Biochemist: How does this 65-residue minibinder sit on its target, a NadR/Ttd14 AAA domain-containing protein from Gilvibacter?

The target sequence is: MEETLRQQNSELIKVAIVGPESTGKTTLAKALAAHYETVYVAEYMRHYYEQVVVRDPFRSDLSDILPIAQGQIRAENEALAVANSLLFCDTNLLEIACYSEYYFGQIPAELEQGLTHMQYDLYLLTYIDVPWENDPLRDRPFDRQKLFSIFEERLKQQDAPHLLLKGDEQTRLETAILEIDKYRERRHGF

The starting design is: SEAYDILLKRYNSVYDEADILEDQVKEYKAAGLPYSEEGKALKKEYDKTNGKVLFIHHVLQTFLQ

This is the structural model for those sequences.
Amino acid sequence: MEETLRQQNSELIKVAIVGPESTGKTTLAKALAAHYETVYVAEYMRHYYEQVVVRDPFRSDLSDILPIAQGQIRAENEALAVANSLLFCDTNLLEIACYSEYYFGQIPAELEQGLTHMQYDLYLLTYIDVPWENDPLRDRPFDRQKLFSIFEERLKQQDAPHLLLKGDEQTRLETAILEIDKYRERRHGF
Amino acid sequence: SEAYDILLKRYNSVYDEADILEDQVKEYKAAGLPYSEEGKALKKEYDKTNGKVLFIHHVLQTFLQ
């Protein structure tokens, strides 16, 4: 029996960190997890390709999106056992859908359906005001604004609570902490 | 790592294909034919190939983090 895109029920506060590549998501996730003395869920995509490369053939296309999403939600569910009050997700199914839409012009139907059932207490959306770092790889044109607009539209369509994070690493962290603390106060009634 | 090297080799191959398609799209545009059936098909193939390049680039970046 496959439960591949299903969040496990939990009383933990789930915070997803999403945004275009090179906007500081992983740095923020680590800093938040350290601040709240809990864990974060790392992006699954690398682990997927480390496994798939050995099996040749390697496709690098739309057919990889669903397995990546399945691994990501599985990692998220597994982290519930070790998280302390909050869980920070460095990417999630919404981000995977945004990348699928940007790169391939579509997303797998199963992922679209899975998104309708995903629940997070807060999304932190990282803005594209961070300079593109030196990239040792060959460059091709990449439209950061178009990808960011896809994130905004998806968050709006899902009526997802979210906070746009701008500024340097410290400013983004302080802004996120302030909003998360407000959410916790409302949830506890004091 | 072995996964990274294999991915990088594939990246460079698809990248070179995208460059060829991009030049062909530019040639059709310069000839005043971007909306011909051939020009439209070529643009579509370029967009698809370029999408693959950008996706593999994203994957490679996860190895460099």

Structural biologist: It uses two helices. Helix 1 runs past the target's V53, F58, R138 and R140, while helix 2 lies against target residues including M45, Y49 and Y103. All structures and outcomes here are computed predictions, not laboratory measurements.

Biochemist: Take binder mutations L to I at position 8, K to L at 52 and F to Y at 55. The first two sites graze target L137 and S60 respectively; the third nestles among target M45, Y49, S60, I65, Y103 and F104. Does binding strengthen, weaken or hold?

Structural biologist: It strengthens, by this estimate, making this the current lead. Binder Y55 keeps those neighbours and hydrogen-bonds to target Y49, while binder L52 rests against target D61. Either could contribute.

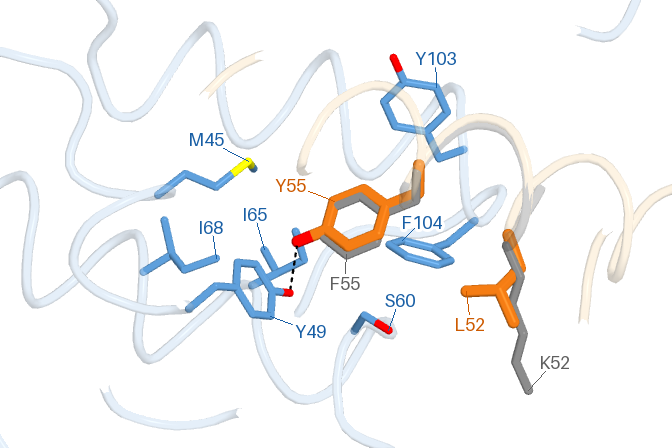
F to Y at position 55 and K to L at 52, old side chains gray and new orange, with target residues including M45, Y49 and Y103 in blue. Each close-up shows one of several predicted models, with close polar atoms joined by dashes; the text goes by what most predictions agree on, which may be fewer bonds.

Biochemist: What about Y to D at position 55, removing that ring, with Q to D at 61, which skims target E21 and D135? Better or worse?

Structural biologist: Far worse, as predicted, with no reliable placement of the binder. A short, charged side chain probably suits that largely hydrophobic pocket poorly, though neither mutation is isolated.

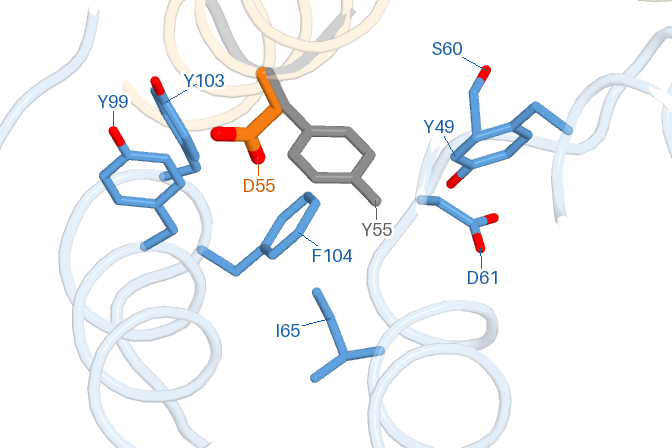
Y to D at position 55, overlaid on the earlier pose near target Y49, Y103 and F104.

Biochemist: Binder R10 contacts target F58, R59 and S60, binder Y11 holds target R138, and binder V59 meets target M45 and Y49. Would R to N at position 10, Y to E at 11 and V to L at 59 disrupt binding?

Structural biologist: Yes, severely, in the model. The asparagine bonds to target P57's backbone and the leucine keeps the same partners, but the glutamate has no lasting contact. Losing the tyrosine's grip may matter.

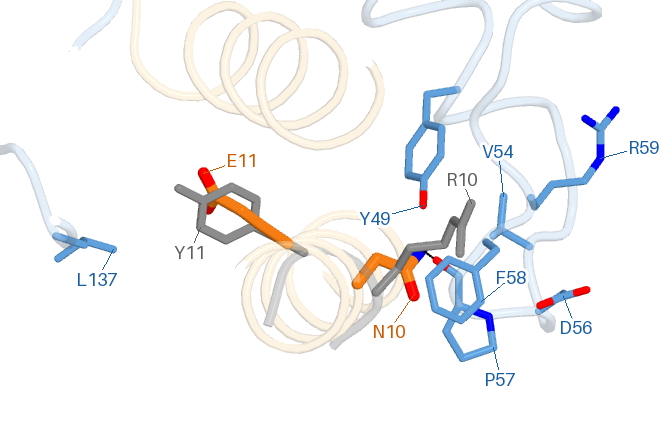
R to N at position 10 and Y to E at 11, with target P57, F58 and L137.

Biochemist: Assume I to M at position 8, N to S at 12 and E to D at 22. The originals respectively graze target L137, hydrogen-bond to R138 and form a salt bridge with R140. Does binding drop?

Structural biologist: No, it's predicted to stay level, so the lead stands. Methionine settles against target L137, perhaps offsetting the contacts lost at the other two sites.

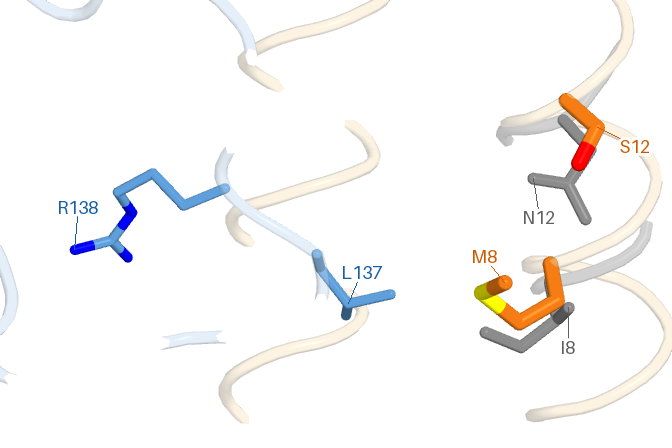
I to M at position 8 and N to S at 12, with target L137 and R138.

Biochemist: What is the net effect of I to L at position 8, R to K at 10 and D to M at 19? That aspartate pairs with target R140.

Structural biologist: No net effect is predicted. Lysine bonds to the backbone of target F58 and R59, while leucine and methionine only brush the target. This salt bridge seems dispensable, perhaps because target R140 has other partners.

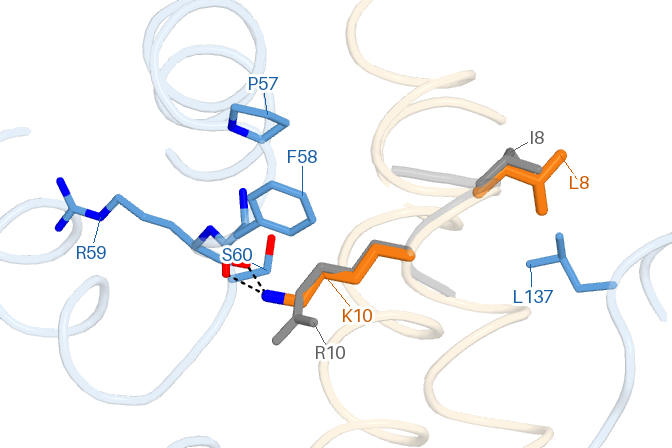
R to K at position 10 and I to L at 8, with target F58, R59 and L137.

Biochemist: Is binding better after A to S at position 3 and Q to R at 65? The alanine lies against target E50; the glutamine hardly reaches target T26.

Structural biologist: Not better; predicted binding is about unchanged. Serine meets target V53 and arginine pairs with target E43. A salt bridge from a flexible chain end may be worth little.

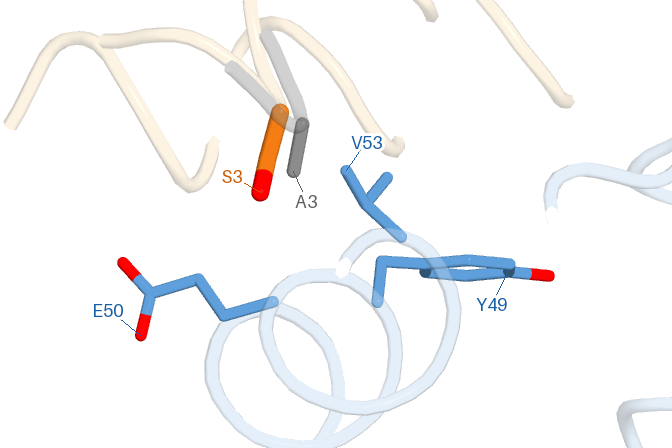
A to S at position 3, with target Y49, E50 and V53.

Biochemist: Binder E22 and N50 both make polar contacts with target R140. What's your estimate for E to R at position 22 with N to P at 50?

Structural biologist: Binding weakens, by this estimate. Both contacts go, as does binder Y46's hydrogen bond to that arginine. Like charges may repel, and proline may distort helix 2.

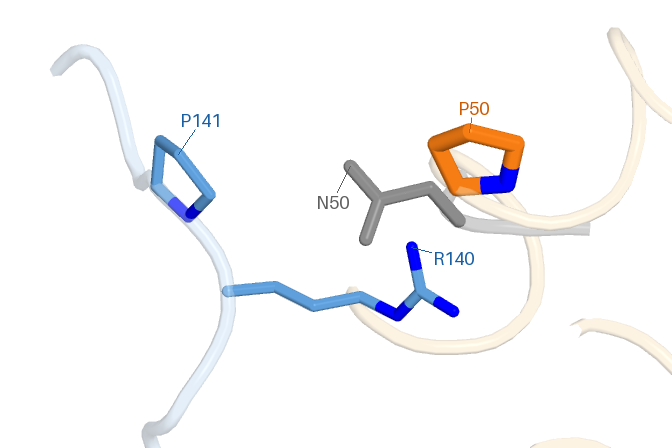
N to P at position 50, with target R140 and P141.

Biochemist: I'm considering ordering L to V at position 54, H to Y at 57 and T to V at 62. The leucine touches target Y103, R140 and F142, the histidine target L137, and the threonine target M45. Better or worse?

Structural biologist: Worse; predicted binding drops. Binder Y57 adds target W132, D135 and D139, and binder V62 shifts to target E43 and R46. Binder V54 loses target R140. Valine's poor fit in helices might outweigh the added contacts.

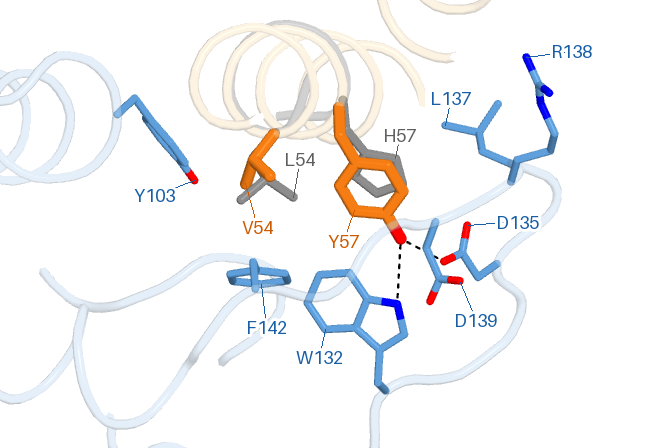
H to Y at position 57 and L to V at 54, with target Y103, W132, D135 and F142.

Biochemist: Would L to I at position 52, which leans on target D61, and Q to E at 65, near target T26, disrupt binding?

Structural biologist: No, modelled binding looks undisturbed. Isoleucine only skims target S60 and F104, while glutamate pairs with target R46. Small gains and losses may cancel.

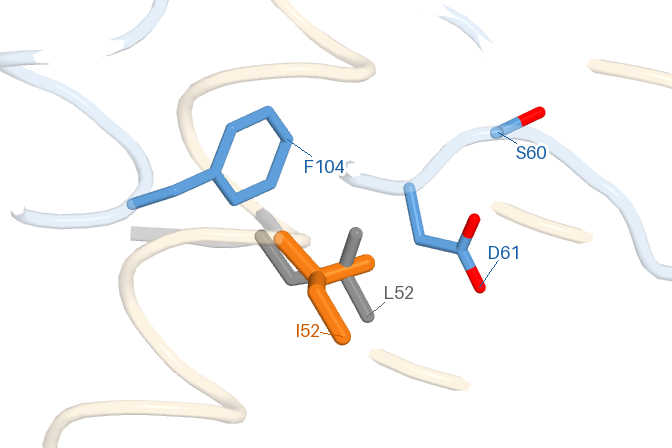
L to I at position 52, with target S60, D61 and F104.

Biochemist: Assume L to K at position 54, beside target Y103 and F142, F to M at 63 and L to V at 64. The phenylalanine covers target R46, Y49 and E50; position 64 has no stable partner. Does binding drop?

Structural biologist: Yes, it's predicted to drop. Lysine bonds to target P141's backbone but loses target R140 and F142, and methionine loses target Y49. Thinner hydrophobic packing at either site could be responsible.

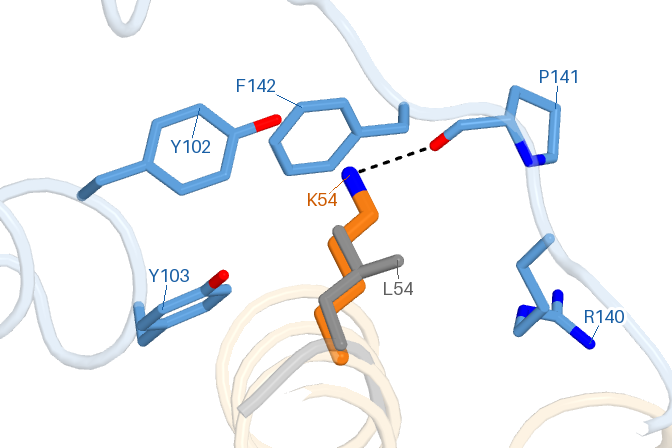
L to K at position 54, with target Y103, P141 and F142.

Biochemist: What is the net effect of L to Q at position 54, Y to F at 55 and H to Y at 58? All three touch target Y103, and the histidine hydrogen-bonds to target E21 and E43.

Structural biologist: A predicted net loss. Glutamine bonds to target Y102 and P141 but leaves F142. Binder F55 loses the hydrogen bond to target Y49, and binder Y58 the one to target E21. Any of these losses might count.

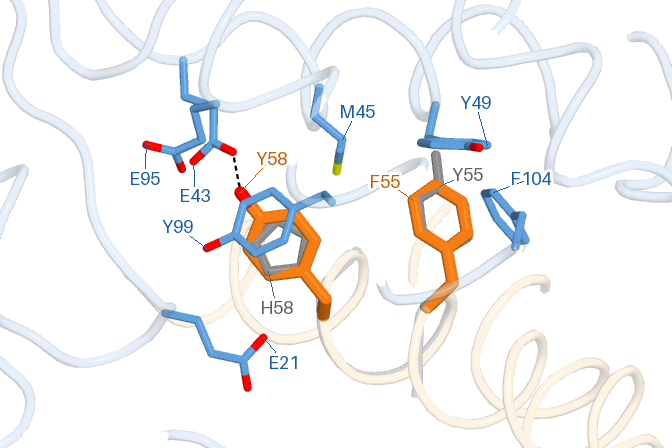
Y to F at position 55 and H to Y at 58, with target E21, E43 and Y49.

Biochemist: Is binding better after Y to L at position 15 and L to G at 52? The tyrosine spans target R138 to R140, and the leucine meets target D61.

Structural biologist: No, it's predicted to be worse. Binder L15 retains only target R140, and glycine makes no lasting contact. Both shrink the interface, and glycine may also loosen its helix.

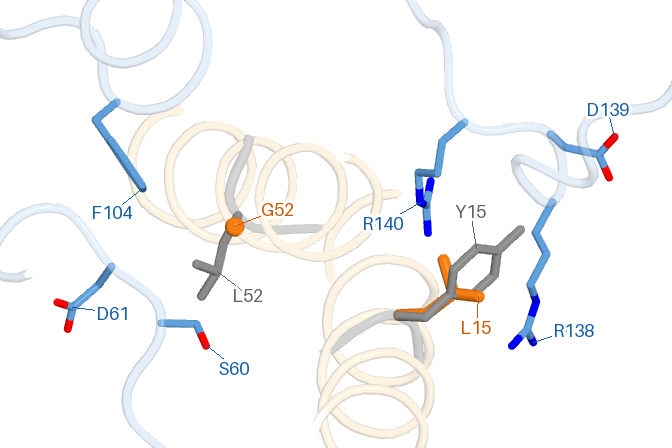
Y to L at position 15 and L to G at 52, with target D61, R138, D139 and R140.

Biochemist: What's your estimate for E to D at position 22, N to W at 50 and L to K at 54? All three contact target R140.

Structural biologist: Binding is preserved, by this estimate. Aspartate keeps the salt bridge, tryptophan lies against that arginine, and lysine touches target Y102, Y103 and F142. Lysine is thus tolerated in this combination, perhaps because its hydrocarbon stem stands in for leucine.

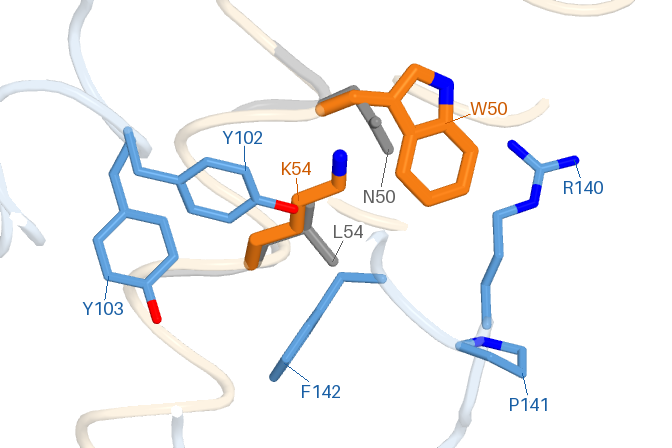
L to K at position 54 and N to W at 50, with target Y103, R140 and F142.

Biochemist: Suppose I order Y to R at position 15, along target R138 to R140, with V to Y at 59, against target M45 and Y49. Better or worse?

Structural biologist: Far worse, the model suggests, and it gives no trustworthy arrangement to inspect. Arginine may be repelled by the target's arginines, and tyrosine may overcrowd the valine's space.

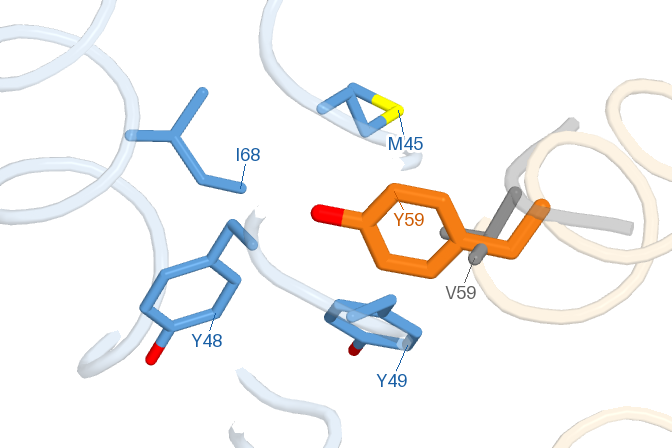
V to Y at position 59, with target M45, Y48, Y49 and I68.

Biochemist: Would Y to K at position 4 and L to F at 7 disrupt binding? The tyrosine just brushes target L137, and the leucine rests on target V53.

Structural biologist: No, they enhance predicted binding, and this variant becomes the current lead. Phenylalanine meets target Y49 and V54, and binder R10 gains target V54 and P57. Lysine has no steady partner, so the new ring is a plausible cause, though it isn't isolated.

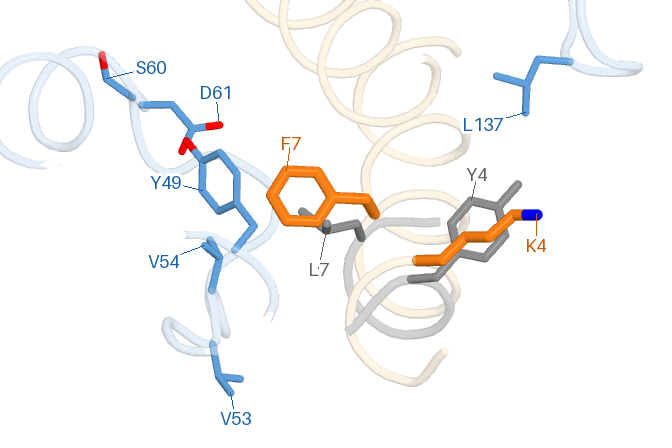
L to F at position 7 and Y to K at 4, with target Y49, V53, V54 and L137.

Biochemist: In this lead, binder L52 touches target F58 and D61, and binder V53 touches target R140. Assume L to K at position 52 and V to A at 53. Does binding drop?

Structural biologist: Yes, it's predicted to drop sharply. Lysine holds neither partner, and alanine scarcely reaches target R140. Losing packing at adjacent sites is the likely cost.

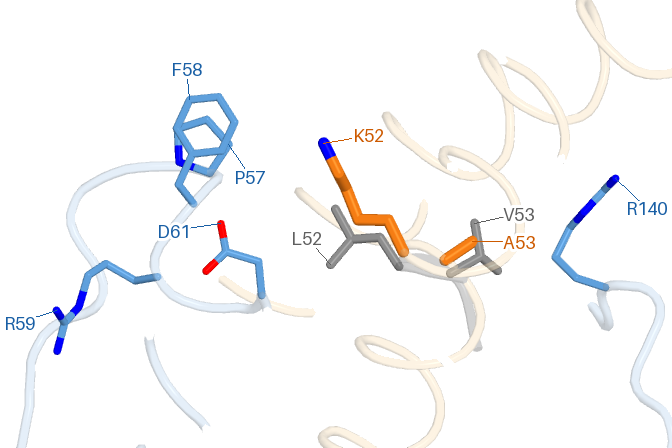
L to K at position 52 and V to A at 53, with target F58, D61 and R140.

Biochemist: Which design comes out best?

Structural biologist: The current lead, predicted to bind far better than the start, with a confidently modelled interface. It carries Y to K at position 4, L to F at 7, L to I at 8, K to L at 52 and F to Y at 55.

Its sequence is: SEAKDIFIKRYNSVYDEADILEDQVKEYKAAGLPYSEEGKALKKEYDKTNGLVLYIHHVLQTFLQ

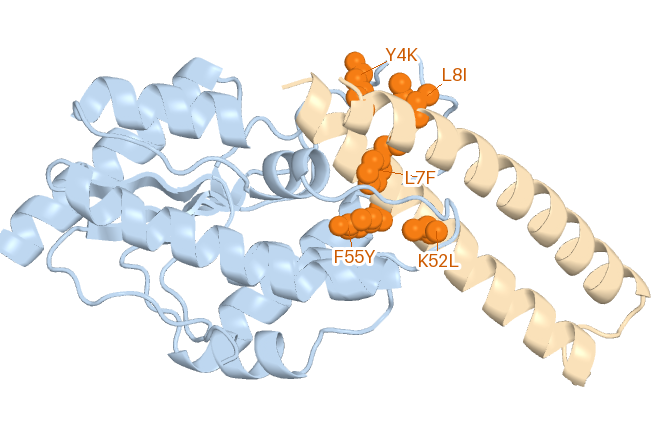
The whole final complex, target pale blue and binder pale orange, with side chains that differ from the start as orange spheres.

Biochemist: So what does this target want from a binder?

Structural biologist: The mutations come in groups, so individual preferences are inferences. On helix 2, the predictions favor tyrosine at 55 in the target's M45, Y49 and Y103 pocket, histidine at 58 facing target E21 and E43, and nonpolar packing from 52 to 54, 59 and 63. On helix 1, they favor aromatics at 7, 11 and 15, a long basic residue at 10, and acidic groups near target R138 and R140, although single salt bridges appear expendable.

They argue against acids at binder positions 11 and 55, positive charges facing those arginines, a bulky ring at 59, lysine at 52 together with alanine at 53, and proline or glycine within helix 2.